A single tryptophan sits among many arginines at this site on RecX, a regulatory protein from Bacteria candidate phyla. The sequence shown may be just one domain of it.

Target: MTEEERARAYLVKLFKYRPRSRYEVLTRLQQKGFSKEIIQSVLEQAERAGILDDAKFAQLWVEDRLARRPRSRRLLEHELRAKGVAPEYIQRAIARAGFDEEAIARQLIAERLPRLRSLDEATRLRRLVGFLRRRGFSEEIVYRVLKSSSLA

Starting binder, 82 residues long: MSKREELKDMVREMDGIDAADAVYDLAKKMDEKQLEKLKEVMAEYGLPQASSKELLLDVLDDYLMSGKAIDFLKKVVDKIVD

This is the structural model for those sequences.
Amino acid sequence: MTEEERARAYLVKLFKYRPRSRYEVLTRLQQKGFSKEIIQSVLEQAERAGILDDAKFAQLWVEDRLARRPRSRRLLEHELRAKGVAPEYIQRAIARAGFDEEAIARQLIAERLPRLRSLDEATRLRRLVGFLRRRGFSEEIVYRVLKSSSLA
Amino acid sequence: MSKREELKDMVREMDGIDAADAVYDLAKKMDEKQLEKLKEVMAEYGLPQASSKELLLDVLDDYLMSGKAIDFLKKVVDKIVD
């Protein structure tokens, strides 16, 4: 197989399990040792074919993560930046999802709280603060949501 | 390709951002035998033991936001396919 044929085959393999950003594909092709010229050719082909589409990637990422393990806007933005997605696509994906961050935090508390009821109130509160912080919520949202929930 | 080989192939193409969610999703689908093997790996990593699947998922959710989730995932996959 030619170098270009191997690069295309590897690109197809990367999409087997989920959508990929352009930056992910670029980085993986570089790590495999493909030449700069081959990488640019394969990326251009994939973009023309509609296989690489960072606007679509960002949209699917946000939808998938909110469905599986909901998290804050800040964490979603961080993840998409780490995937190399341009800011305008990130903001478009967030806006499209209809993102109510406080409602998400309240839903997460409601789901977790039954399994924390055996703990004393101070320990339960510390656990919920840590939980929301790990999901990327701001101190303001954490405070507001926990102040107004049934454990207050 | 066998389910065992497919799982190993899938993990090979992951990074740390993927791995945290992948471990959680895999654990959600485990049967009791696989969950016992997962608990063994969790114990090797010093994680709290849990009496129910729901509590075990909470422990994993709390742990897996680290950059070390990929190594944990690889060990879990190796264990459950044996």

Every structure and every change in binding here comes from computation, and none is measured. Each trial makes one or more swaps in the binder and is compared with the baseline, the best design so far.

## Trial 1: Leu55

Would p.Leu55Gln, in helix 4, make the binder hold its target better or worse? Neither, by prediction. Leucine rests against the target's Arg115, which glutamine only grazes, while the binder's Met65 gains contact with the target's Arg134. The leucine contact seems dispensable, though the baseline keeps it.

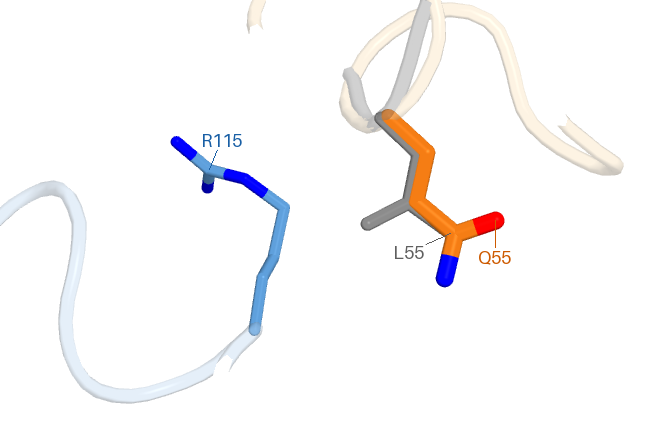
The p.Leu55Gln swap beside Arg115, with the old side chain gray, the new one orange and target residues blue. Each close-up shows one of several predicted models, with close polar atoms joined by dashes; the text goes by what most predictions agree on, which may be fewer bonds.

## Trial 2: Asp15

Does p.Asp15Glu, in the loop after helix 1, undermine what the baseline does well? Yes, predicted binding weakens. Both acids form a salt bridge, a pairing of opposite charges, with the target's Lys83, and both lie near its like-charged Glu24. These unchanged contacts do not explain the loss, but glutamate's extra carbon may fit poorly.

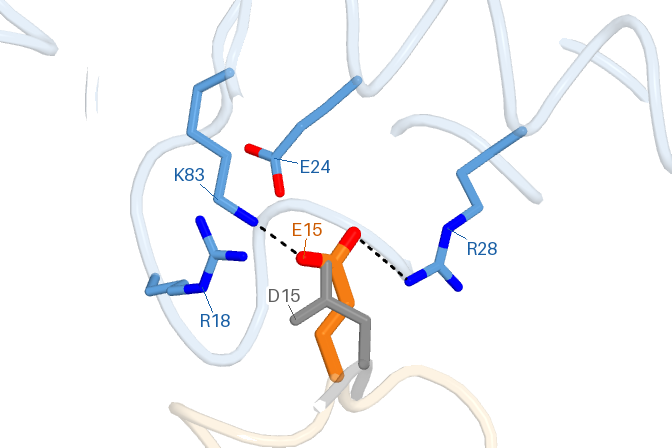
The p.Asp15Glu swap with the target's Arg18, Glu24, Arg28 and Lys83.

## Trial 3: Met65

Is the p.Met65Pro variant, altered in the loop after helix 4, a weaker or stronger partner? Stronger, the prediction says, and it becomes the baseline. Methionine only brushes the target's Arg69, Leu75 and Arg134, and proline makes no lasting contact. However, the binder's Glu6 and Asp61 gain backbone hydrogen bonds with the target's Tyr17 and Arg134, respectively. Proline restricts backbone motion, so it may help by steadying the loop.

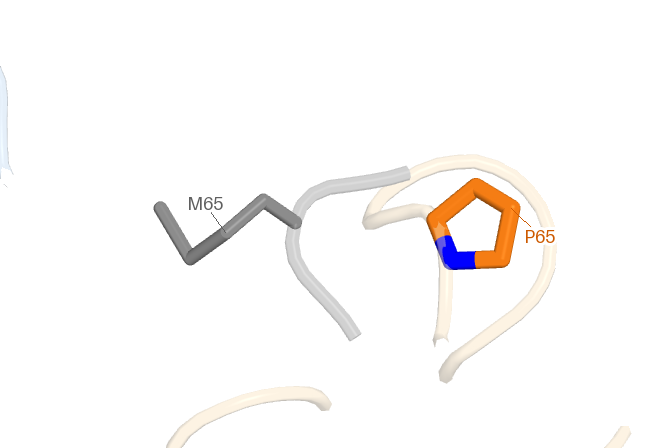
The p.Met65Pro swap, with the old binder laid onto the new pose and no target residue close enough to draw.

## Trial 4: Asp58 and Tyr63

Would p.Asp58Glu with p.Tyr63Phe, both in helix 4, bind better or worse? Far worse than the baseline, as modelled. Asp58 packs and pairs with the target's Arg112 and Arg115, whereas glutamate keeps only Arg112. Phenylalanine loses tyrosine's faint touch on the target's Arg127, and contacts with its Tyr17 also fall away. Losing Arg115 is a plausible cause, but neither swap is tested alone.

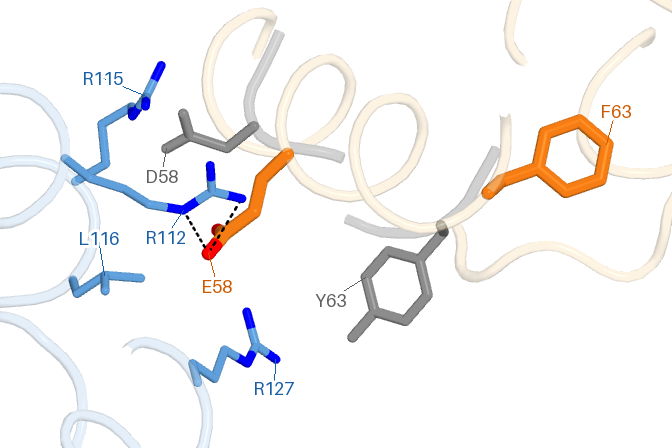
The p.Asp58Glu and p.Tyr63Phe swaps with the target's Arg112, Arg115, Leu116 and Arg127.

## Trial 5: Leu60 and Leu64

Do p.Leu60Gln in helix 4 and p.Leu64Asp in the following loop undermine the baseline? Yes, severely, according to the prediction. Leu60 hardly meets the target's Arg134, and Leu64 makes a backbone hydrogen bond with it. The variant has no reliable placement on the target. These leucines may support the binder's own fold, which polar replacements could loosen, though their effects cannot be separated.

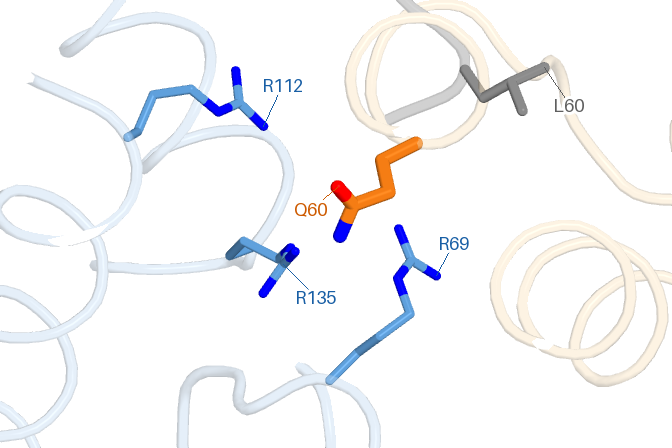
The p.Leu60Gln swap, with the variant laid onto the earlier pose near the target's Arg69, Arg112 and Arg135.

## Trial 6: Arg12

Does p.Arg12Glu, in helix 1, make a weaker or stronger partner? Apparently neither, in the model, so the baseline stands. The swap removes a positive charge beside the target's Lys13 and adds a backbone hydrogen bond with its Arg28. The binder's Glu6 and Asp9 lose contacts with the target's Tyr17, perhaps offsetting that relief.

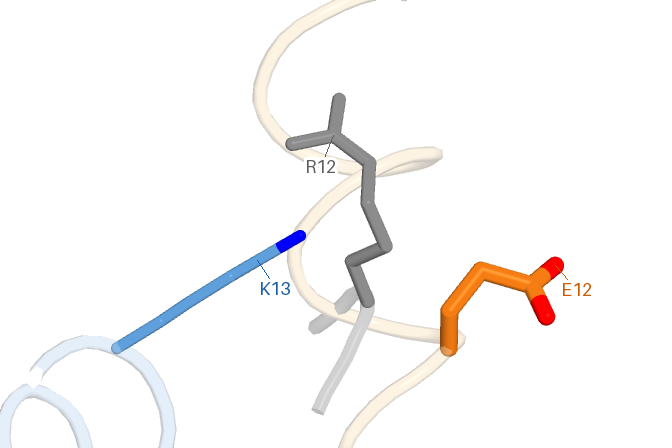
The p.Arg12Glu swap beside the target's Lys13.

## Trial 7: Ser66

Would p.Ser66Pro, at the start of helix 5, bind better or worse? About the same, by prediction, and the baseline stays. Neither residue holds a steady contact with the target. Proline is often tolerated where a helix begins, which may explain the indifference.

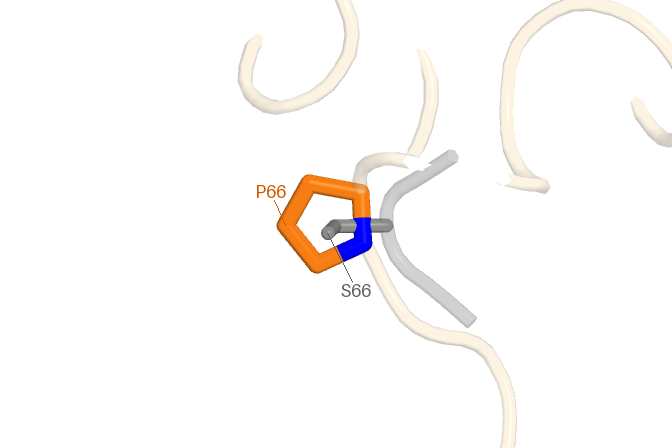
The p.Ser66Pro swap, with no target residue close enough to draw.

## Trial 8: Arg12 and Ser66

Does combining p.Arg12Glu and p.Ser66Pro undermine the baseline? No, it builds on it in the prediction, and both swaps carry forward. Glu12 again trades repulsion from the target's Lys13 for a backbone bond with Arg28, while Pro66 stays clear of the target. The binder's Met14 and Asp18 now lean on the target's Tyr17, as Glu6 lets go. Neither swap helps alone, so the gain may reflect a shift that needs both.

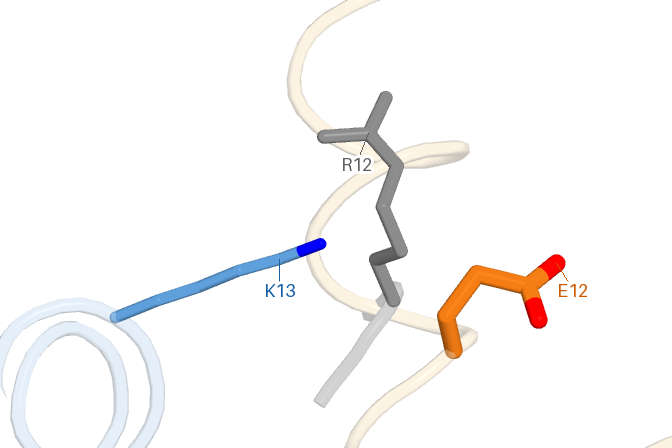
The p.Arg12Glu swap in the paired variant, beside the target's Lys13.

## Trial 9: Asp61 and Tyr63

Do p.Asp61Glu and p.Tyr63Asn, in helix 4, give a weaker or stronger partner? Apparently neither, as computed, so the baseline is unchanged. Glu61 keeps aspartate's salt bridges with the target's Arg112 and Arg135 but drops Arg69. Asn63 gives up the glancing contact with the target's Arg127. Both lost contacts seem expendable in this setting.

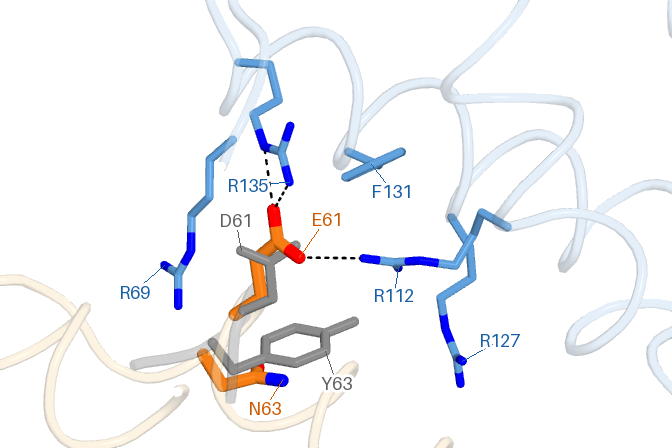
The p.Asp61Glu and p.Tyr63Asn swaps with the target's Arg69, Arg112, Arg127, Phe131 and Arg135.

## Trial 10: Asp18 and Asp62

Would p.Asp18Met in helix 2 with p.Asp62Tyr in helix 4 bind better or worse? Far worse, the model predicts. Asp18 rests on the target's Tyr17 and pairs with its Arg18, while Asp62 pairs with its Arg112 and Arg134. The neutral replacements cannot form those salt bridges, and no dependable pose emerges. Either swap, or both, could be responsible.

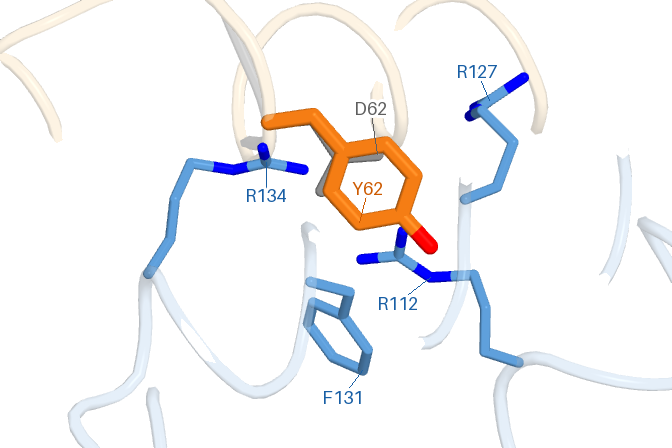
The p.Asp62Tyr swap, with the variant laid onto the earlier pose near the target's Arg112, Arg127, Phe131 and Arg134.

## Trial 11: Asp18

Does p.Asp18Glu, in helix 2, undermine the baseline? Yes, it lowers predicted binding. Glutamate keeps the target's Arg18 and reaches Lys83, but leaves Tyr17 and approaches the negative Glu24. The binder's Asp15 also loses its bridge to the target's Arg18. The longer acid seems to disturb a closely fitted network.

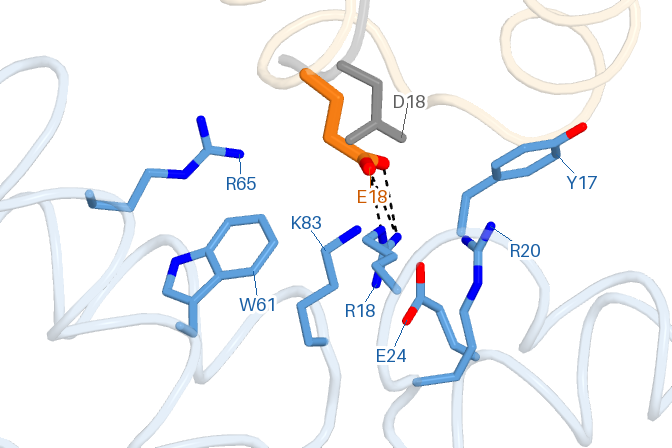
The p.Asp18Glu swap with target residues including Tyr17, Arg18, Glu24 and Lys83.

## Trial 12: Glu13

Is p.Glu13Leu, in helix 1, a weaker or stronger partner? Stronger, it appears from the model, and it becomes the baseline. The swap gives up salt bridges with the target's Lys13 and Arg28 and contacts with its Tyr10 and Leu14. Leucine keeps the backbone bonds with the target's Arg20 and Arg28, and nestles against its Lys13 and Tyr17. An aromatic ring and lysine's carbon chain offer a nonpolar surface, which may suit leucine better than a charge.

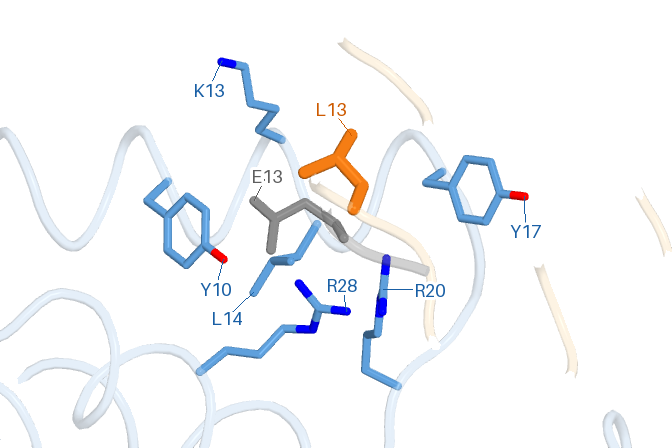
The p.Glu13Leu swap with the target's Tyr10, Lys13, Leu14, Tyr17, Arg20 and Arg28.

## Trial 13: Asp18

Would p.Asp18Trp, in helix 2, bind better or worse? Much worse than the baseline, by prediction. Tryptophan still lies against the target's Tyr17 and Arg18 but cannot form the salt bridge, and the binder's Met14 slips off that tyrosine. Together with the glutamate result, this suggests that both charge and small size matter here.

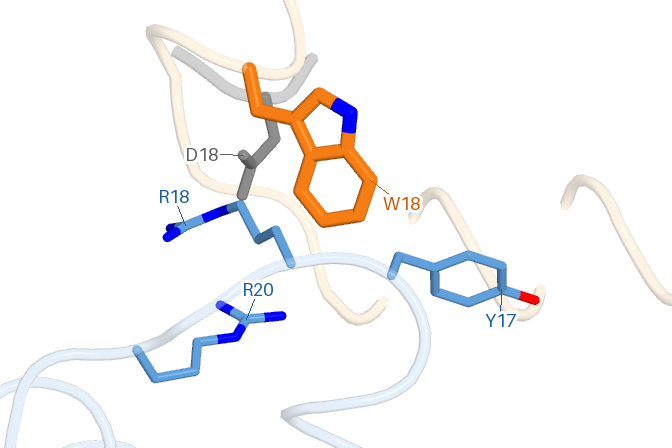
The p.Asp18Trp swap with the target's Tyr17, Arg18 and Arg20.

## Trial 14: Asp15

Does p.Asp15Val, in the loop after helix 1, undermine the baseline? Yes, predicted binding falls sharply. Aspartate here bridges the target's Arg18 and Lys83, and with valine the model finds no convincing pose. Those bridges probably outweigh any repulsion from the target's nearby Glu24.

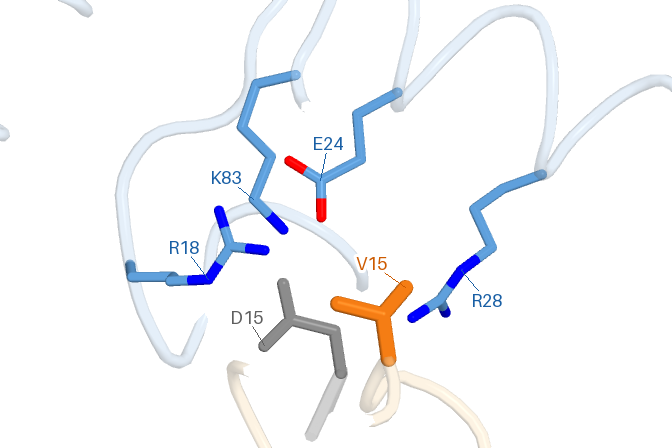
The p.Asp15Val swap with the target's Arg18, Glu24, Arg28 and Lys83.

## Trial 15: Asp15

Is p.Asp15Gln, at the same loop position, a weaker or stronger partner? Far weaker, as modelled. Glutamine can hydrogen-bond but has no charge for the target's Arg18 and Lys83, and the binder's placement is again uncertain. Since glutamate also falls short, the position seems to need an acid of aspartate's length.

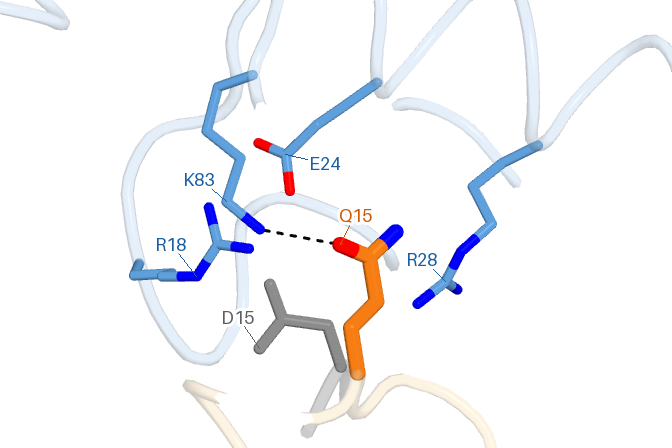
The p.Asp15Gln swap with the target's Arg18, Glu24, Arg28 and Lys83.

## Trial 16: Asp18 and Asp61

Would p.Asp18Glu in helix 2 with p.Asp61Glu in helix 4 bind better or worse? Far worse, in the prediction. Glu18 keeps the target's Arg18 but again leaves Tyr17 and nears Glu24, while Glu61 again loses the target's Arg69. The earlier trials cast more suspicion on Glu18, but the baseline has changed since, and the two losses may compound.

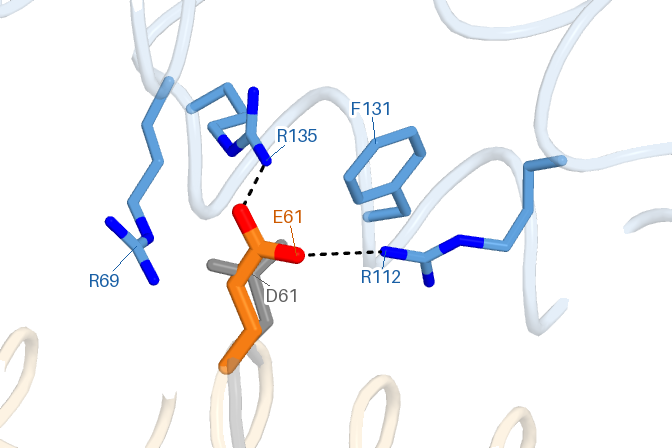
The p.Asp61Glu swap with the target's Arg69, Arg112, Phe131 and Arg135.

## What the target asks of a binder

The best design carries p.Arg12Glu, p.Glu13Leu, p.Met65Pro and p.Ser66Pro. It is predicted to bind far better than the starting binder, with a confidently modelled interface.

Final binder: MSKREELKDMVELMDGIDAADAVYDLAKKMDEKQLEKLKEVMAEYGLPQASSKELLLDVLDDYLPPGKAIDFLKKVVDKIVD

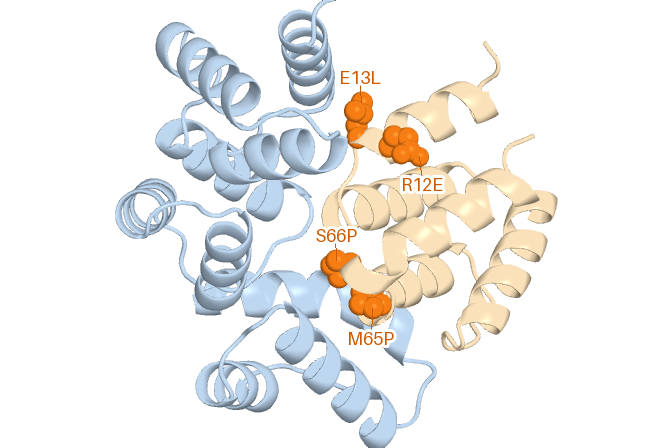
The final complex, with the target pale blue, the binder pale orange and side chains that differ from the start as orange spheres.

The predictions favor short acids facing this positively charged site. The clearest cases are the binder's Asp15 and Asp18, at the target's Arg18 and, for Asp15, Lys83. The binder's Asp58, Asp61 and Asp62 engage the target's Arg112 and surrounding arginines, although they are changed only in paired swaps and Glu61 is tolerated in one. The binder's Asp21 and Asp25, both untested, add bridges around the target's Arg68.

Nonpolar side chains have their place too. The binder's Leu13 is favored beside the target's Lys13 and Tyr17, and its untested Ile17 rests on the target's Trp61. Away from direct contact, the predictions favor Pro65, and Pro66 when it comes with Glu12.

They argue against lengthening or neutralizing the binder's Asp15 or Asp18, and against making its Leu60 and Leu64 polar together.